Biochemist: A proline in one of the target's loops lies against both a leucine and a tyrosine of the starting nanobody. The target is an NlpC/P60 family protein from Aestuariibius insulae, possibly a single domain of it.

Target sequence: MWTADYIGWPFAEGGRSRAGIDCLGLYLLLNRERLGSTLPDLACTRAQAVRRRLVDAERAHWQAVDPVRIREGDLILMQAAGHLAHVGYAVDAVWMLHIEDDLGSRMARHGEHPIVSRIEGIYRYAA

Starting nanobody: QVQLQESGGGLVQPGGSLRLSCAASGTISSLYKMGWYRQAPGKERELVASILGSSYIAYAESVEGRFTISRDNVKNTLYLQMNSLKPEDTAMYYCRDNRTFSWGQGTQVTVSS

Folding the sequences together gives this model.
């Protein structure tokens, strides 16, 4: 299972490598390594700023996705403590891969408690 | 612009039921995550239930098992079925779309004997 290679990575705010990575960094890295896609960096960590960029960017490249159509590579936008942005990488219809804290990167079921209640939107890039 | 209009509120006895409706008009293609919120006098507005697209439903703990959110994308209407109503459910109920940040005007629900 390819996901095993990405579990247990250490958290670092603004990090973009396996030596330390944040939620957006992991999302971007997985799209690059899994899907061959070099996606634009959203360049923010605030939930409202990330949401605003995704809503605005729907006019260009990011489309809201109904959860019933979720697929690998979709961006799962979640609310975090203190109104900060949190993002996860959709692995499939059930699982996401994400990193939120010092416990490291891990898998979670995006359609179940406690993740499902935190989801603000699911987005797909279409260049 | 999206316009949201709530209806279906009223006076009901404890243990009763109401069904709230939220009709959407305008740029309805931008609707995505929708929810019901409520505000009792002197309290902050709180989330009651939300739905993302056609699925991924969440409820406030105080209403889980009693309230059911649903949406009809043909009629562009969001619903809240409220069963086993309690006096503490008394509030002004608002419909909201989190993507466009649109609010309705509200509909009053009063639960009293």
């Amino acid at each position: 299972m390819w996901t095993a290679d990405y579990i247990g990575w250490p958290f670092a705010e603004g990090g973009r490598s396996r030596a330390g990575i944040d939620c957006l960094g992991l999302y971007l890295l997985l799209n690059r390594e899994r899907l061959g896609s070099t996606l634009p960096d959203l360049a923010c960590t605030r939930a409202q700023a990330v949401r605003r960029r995704l809503v605005d960017a729907e006019r260009a490249h990011w489309q809201a996705v109904d959860p019933v159509r979720i697929r690998e590579g979709d961006l799962i936008l979640m609310q975090a403590a203190g109104h900060l942005a949190h993002v996860g990488y959709a692995v499939d219809a059930v699982w996401m891969l994400h990193i939120e804290d010092d416990l490291g990167s891990r898998m979670a079921r995006h359609g179940e408690h406690p993740i499902v209640s935190r989801i603000e939107g699911i987005y797909r890039y279409a260049a | 612009q999206v316009q949201l209009q709530e209806s279906g509120g009223g006076l009901v006895q404890p243990g009763g039921s109401l069904r709230l409706s939220c009709a959407a008009s305008g740029t309805i293609s931008s609707l995505y995550k929708m929810g019901w919120y409520r505000q009792a006098p002197g309290k902050e507005r709180e989330l009651v239930a939300s739905i993302l697209g056609s699925s991924y439903i969440a409820y406030a703990e105080s209403v889980e098992g009693r309230f059911t959110i649903s949406r009809d994308n043909v009629k562009n209407t969001l619903y809240l079925q409220m069963n086993s109503l309690k006096p503490e459910d008394t509030a002004m109920y608002y419909c909201r779309d989190n993507r466009t940040f649109s609010w309705g005007q509200g509909t009053q629900v009063t639960v009293s004997s």

Structural biologist: Every structure and outcome here is a prediction, and nothing is measured. Numbering runs sequentially along each chain, without an antibody scheme. Replacements are always in the nanobody, and each round is compared with the working design, the best so far.

Biochemist: What happens with Y32S, L52W and S55D?

Structural biologist: Tyr32, in CDR1, rests on target Ala64, Val65 and Gly121 and hydrogen-bonds to the backbone of Val65 and Ile122. In CDR2, Leu52 covers target Pro67, Ile119, Gly121 and Ile122, while Ser55 grazes the Pro67 loop. The variant ranks far lower, with no reliable placement. Lost tyrosine packing or an oversized tryptophan could be responsible.

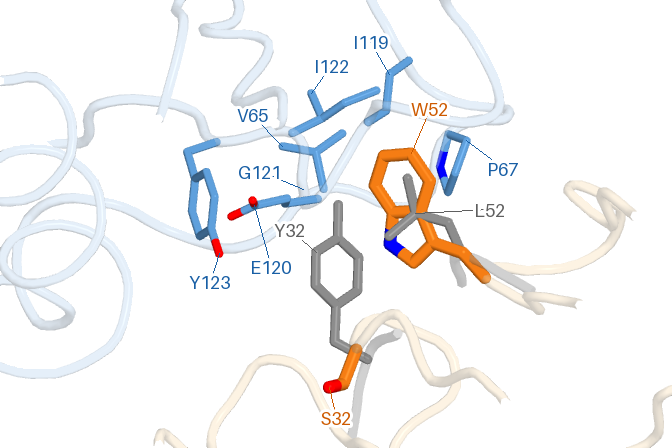
L52W and Y32S near target Val65, Pro67 and Ile119, with old side chains gray, new ones orange and target residues blue. Each close-up shows one of several predicted models, with close polar atoms joined by dashes; a bond that most other predictions lack is treated as absent in the text.

Biochemist: And L52F, S54A and S55T?

Structural biologist: Besides Leu52 and Ser55, this changes Ser54, which hydrogen-bonds to target Asp66. The result is a better predicted binder and becomes the working design. Phe52 keeps leucine's partners, while Ala54 and Thr55 make no lasting contact. The pose shifts: binder Ser30 bonds to Asp66, Leu31 settles on target Ala64 and Val65, and Tyr32 leaves Val65 and Gly121. A flat ring may suit the nonpolar patch, though no single replacement can be credited.

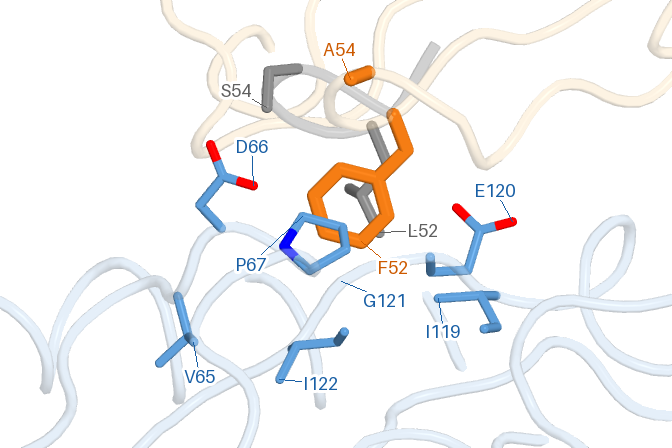
L52F and S54A beside target Asp66, Pro67 and Ile119.

Biochemist: Next come L31V, Y56F and R99I.

Structural biologist: Leu31 lies along target Ala64, Val65 and Asp66. Tyr56, in CDR2, contacts target Pro67, His110, Gly111, Val116 and Ile119, hydrogen-bonding to His110. Arg99, in CDR3, now only brushes target Arg51. This ranks far lower and has no dependable pose. The missing tyrosine hydroxyl is one suspect.

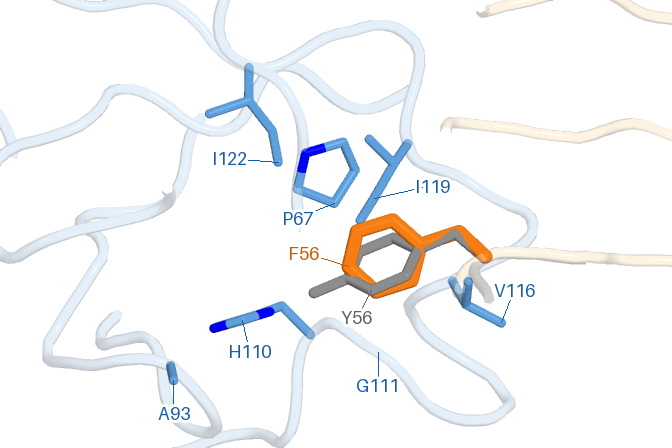
Y56F, overlaid on the earlier pose, near target Pro67, His110 and Val116.

Biochemist: What about Y32F alone?

Structural biologist: Tyr32 now hydrogen-bonds to target Glu58 and leans on Ala64. The ranking is essentially unchanged, and the working design keeps tyrosine. Phe32 retains Ala64 without the Glu58 bond, suggesting that this hydroxyl adds little.

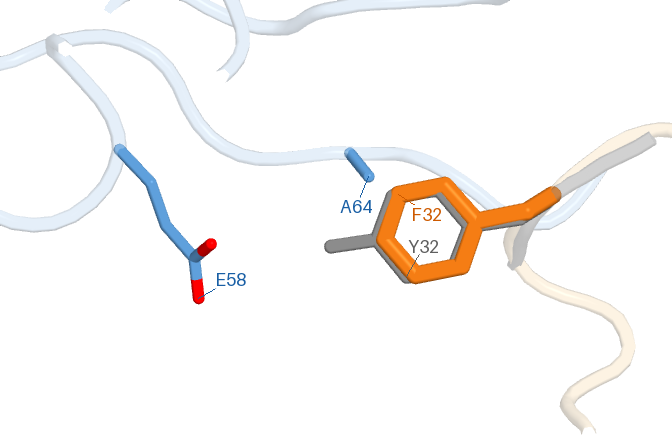
Y32F with target Glu58 and Ala64.

Biochemist: Then S30T, Y32L and Y56F?

Structural biologist: Ser30 bonds to target Asp66, Tyr32 to Glu58 and Tyr56 to His110. Together the replacements give a much poorer predicted binder, with no trustworthy pose. Y56F again falls under suspicion, but again it has company.

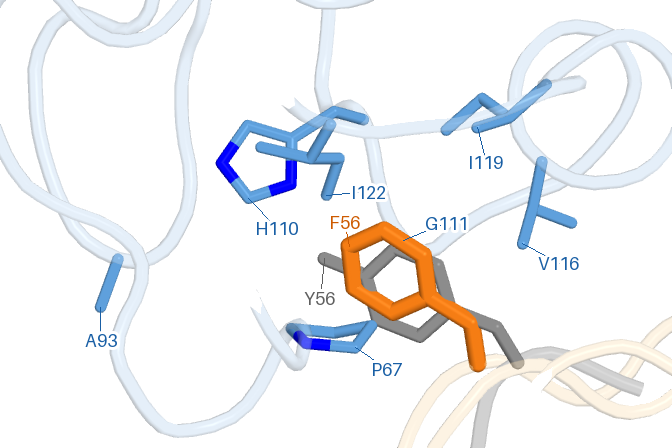
Y56F among target Pro67, His110 and Ile119.

Biochemist: How does I57S fare?

Structural biologist: Ile57, in CDR2, hardly reaches target Val116. The replacement is predicted to destabilize the complex greatly. Ser57 is just as peripheral, while binder Phe101 loses target Val55 and binder Arg96 moves away from target Arg51. The local contacts don't explain the drop; perhaps isoleucine supports the shape of CDR2.

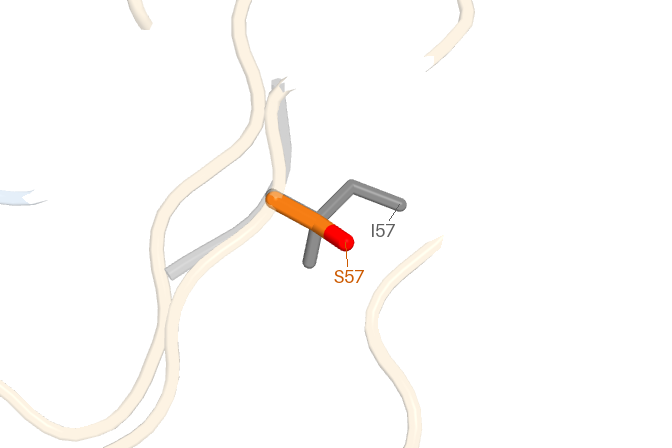
I57S, with no target residue near enough to draw.

Biochemist: Take Y32N, I57V and N98R.

Structural biologist: Tyr32 touches target Glu58 and Ala64, and Ile57 skims Val116. Asn98, in CDR3, hydrogen-bonds to target Arg51 through its own backbone, and also to the backbone of Glu120. The variant ranks much lower, and its position is uncertain. An arginine near target Arg51 might be repelled, though the other replacements could contribute.

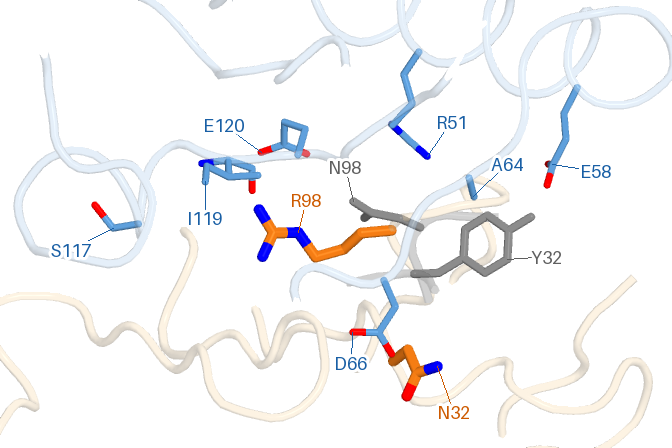
N98R and Y32N, overlaid on the earlier pose, with target Arg51, Glu58 and Glu120.

Biochemist: What do Y32L, F52V and G53I do?

Structural biologist: Tyr32 sits on target Ala64, Phe52 covers the patch between Pro67 and Ile122, and Gly53 lies just off Asp66 and Pro67. This is a far poorer predicted binder, without a convincing pose. Valine may underfill the patch, and isoleucine may crowd the CDR2 turn.

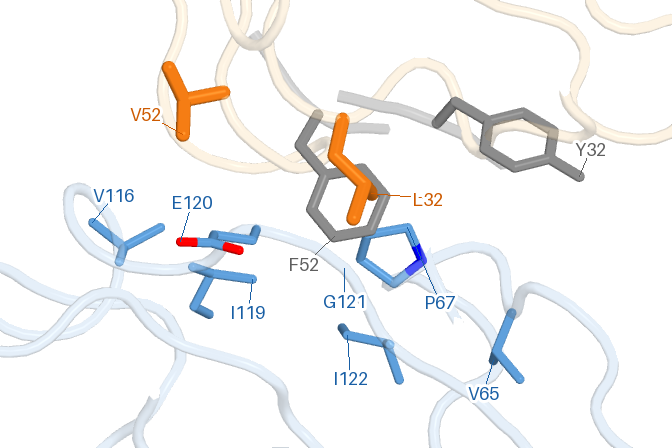
F52V and Y32L near target Val65, Pro67 and Ile122.

Biochemist: And K33R?

Structural biologist: Lys33, in CDR1, forms a salt bridge with target Glu120 and a hydrogen bond to the Ile119 backbone. Arginine ranks far lower, and no clear pose emerges. The charge is preserved, so geometry probably matters: the broad guanidinium group may not fit where lysine's compact tip reaches both partners.

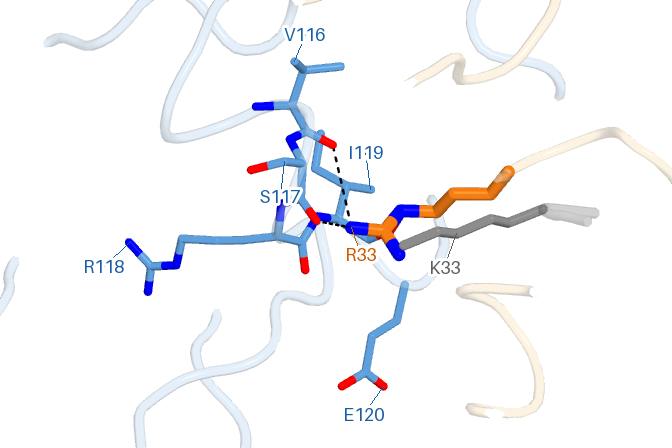
K33R beside target Ile119 and Glu120.

Biochemist: What follows from A58Y?

Structural biologist: Ala58, in CDR2, rests against target Ser117. Tyrosine is predicted to destabilize the complex. It still touches Ser117, but binder Lys33 loses its salt bridge to target Glu120. The extra bulk may nudge the two surfaces out of register.

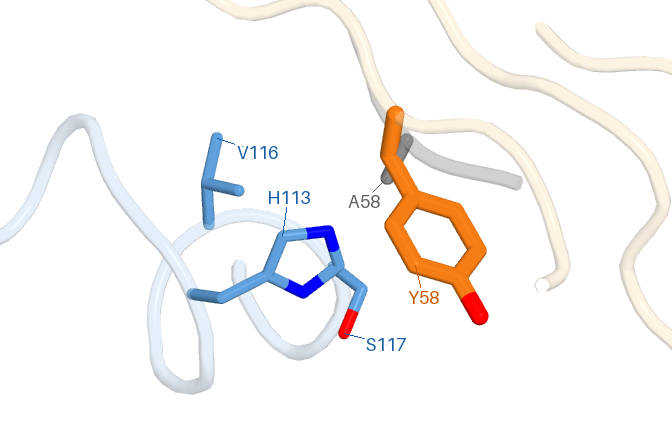
A58Y with target His113, Val116 and Ser117.

Biochemist: Now F52V, Y56L and F101W.

Structural biologist: Phe52 and Tyr56 share target Pro67 and Ile119, while Phe101, in CDR3, lies on the helical residues Arg51, Arg52 and Val55 of the target. The combination ranks far lower and finds no settled placement. Removing both CDR2 rings plausibly costs too much packing, leaving the tryptophan's own effect unknown.

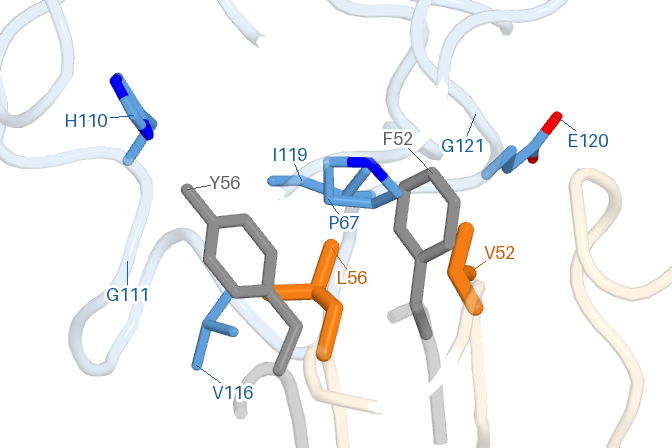
Y56L and F52V near target Pro67, His110 and Ile119.

Biochemist: How about S30V, Y32H and Y56E?

Structural biologist: The old residues hydrogen-bond to target Asp66, Glu58 and His110, respectively. The variant is a much poorer predicted binder, with no credible pose. Valine cannot make serine's bond, and glutamate would bring charge onto largely nonpolar ground; either could hurt.

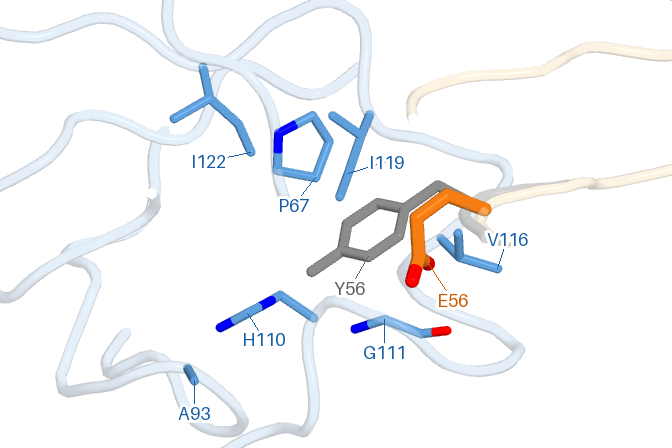
Y56E, overlaid on the earlier pose, with target His110, Val116 and Ile119.

Biochemist: And L31Y, G53N and T100E?

Structural biologist: Leu31 contacts target Ala64 through Asp66, Gly53 is just within reach of Asp66 and Pro67, and Thr100, in CDR3, grazes Arg51. This ranks much lower, and the placement is unresolved. Larger side chains at 31 and 53 may crowd the target's loop, but their effects can't be separated.

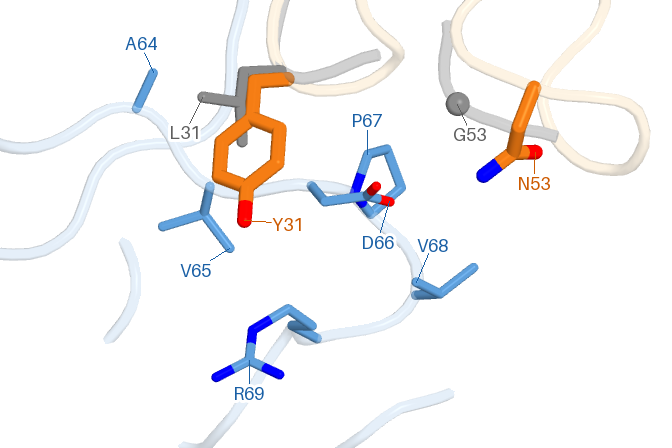
L31Y and G53N along target Ala64 through Arg69.

Biochemist: What does Y32R do by itself?

Structural biologist: It replaces the ring that meets target Ala64 and Glu58, and yields a poorer predicted binder. Arg32 holds no stable contact. Binder Arg99 gains a salt bridge to Glu58, while Phe101 loses target Val55. Since phenylalanine is tolerated here, the ring's packing seems more useful than a potential charge pair.

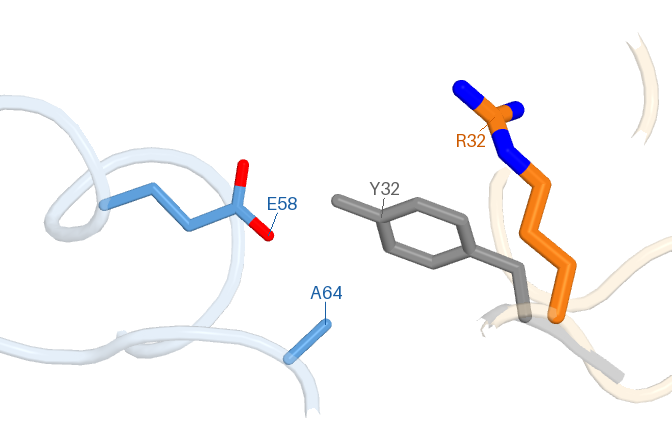
Y32R with target Glu58 and Ala64.

Biochemist: Consider S30L, Y32H and F52Q.

Structural biologist: Ser30 bonds to target Asp66, Tyr32 meets Glu58 and Ala64, and Phe52 covers Pro67 and its nonpolar neighbors. The set is predicted to destabilize the complex severely, leaving no reliable pose. Polarity seems mismatched twice, with leucine facing a carboxylate and glutamine on a greasy patch.

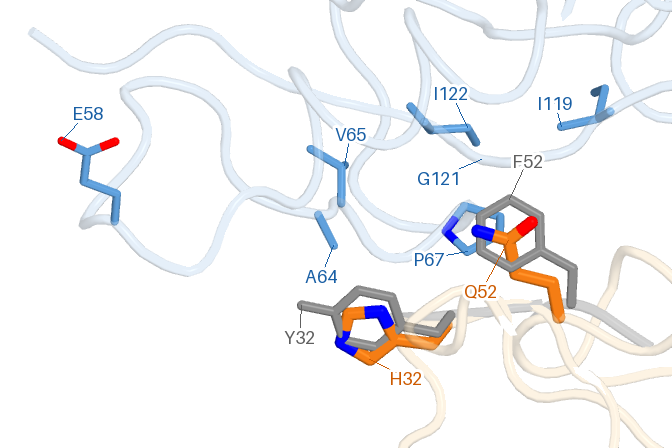
F52Q and Y32H near target Ala64, Pro67 and Ile122.

Biochemist: And Y56D alone?

Structural biologist: Tyr56 spans target Pro67, His110, Gly111, Val116 and Ile119. Aspartate ranks far lower and only brushes Val116. The binder also loses Lys33's salt bridge, Ala58's contact with target Ser117 and Asn98's backbone bond to target Arg51. A short, charged side chain apparently can't fill this site, and the wider interface loosens.

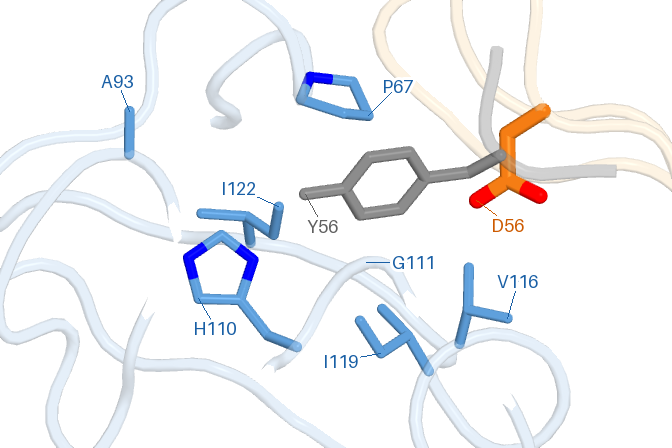
Y56D among target Pro67, His110 and Val116.

Biochemist: What about G53M?

Structural biologist: Gly53 makes only glancing contact with target Asp66 and Pro67. Methionine gives a far poorer predicted binder that can't be placed with confidence. The turn may need glycine's backbone freedom or lack room for a side chain, which would also fit the isoleucine and asparagine variants.

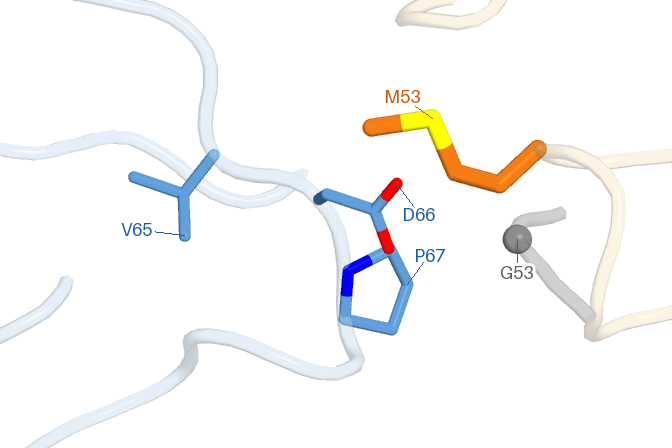
G53M beside target Val65, Asp66 and Pro67.

Biochemist: And L31S?

Structural biologist: Leu31 lies against target Ala64, Val65 and Asp66. Serine ranks higher and enters the working design. It keeps Ala64 and Val65 and adds a hydrogen bond to the Asp66 backbone. A small polar side chain probably suits this exposed backbone, offering a bond that leucine cannot make.

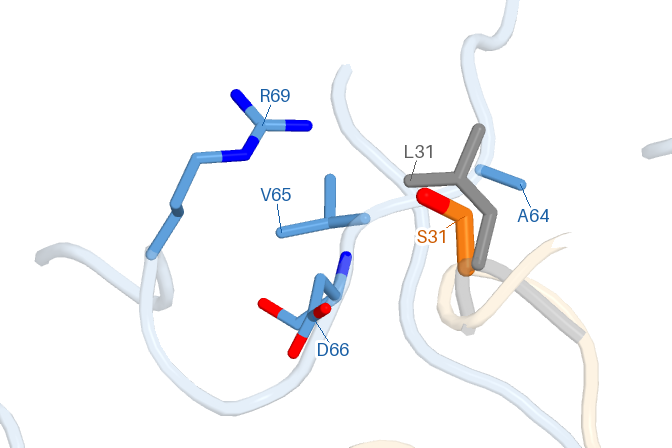
L31S with target Ala64, Val65 and Asp66.

Biochemist: Which design comes out best overall?

Structural biologist: The one carrying L31S, L52F, S54A and S55T. It ranks far higher than the start, and its predicted interface is confident.

Final nanobody: QVQLQESGGGLVQPGGSLRLSCAASGTISSSYKMGWYRQAPGKERELVASIFGATYIAYAESVEGRFTISRDNVKNTLYLQMNSLKPEDTAMYYCRDNRTFSWGQGTQVTVSS

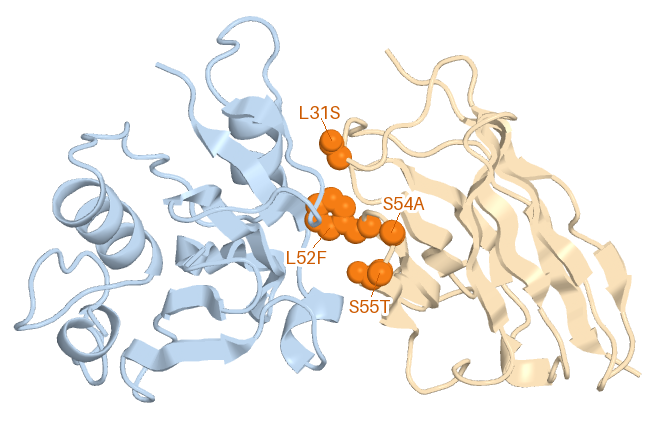
The final complex, with the target pale blue, the binder pale orange and side chains that differ from the start as orange spheres.

Biochemist: So what does this target want from a binder?

Structural biologist: The predictions favor aromatic binder residues, Phe52 and Tyr56, over target Pro67 and Ile119, with the tyrosine also bonding to His110. They favor lysine at 33 for target Glu120 and the Ile119 backbone, small hydrogen-bonding residues at 30 and 31 for Asp66, and tyrosine or phenylalanine at 32 against Ala64. In CDR3, Asn98 links target Arg51 and Glu120, and Phe101 covers the helix from Gln48 to Val55, though neither is varied alone.

They disfavor aspartate at binder position 56, arginine at 32 or 33, and bulk at 53 or 58. They also favor keeping Gly53 and Ile57, which hardly touch the target yet appear to matter for predicted binding.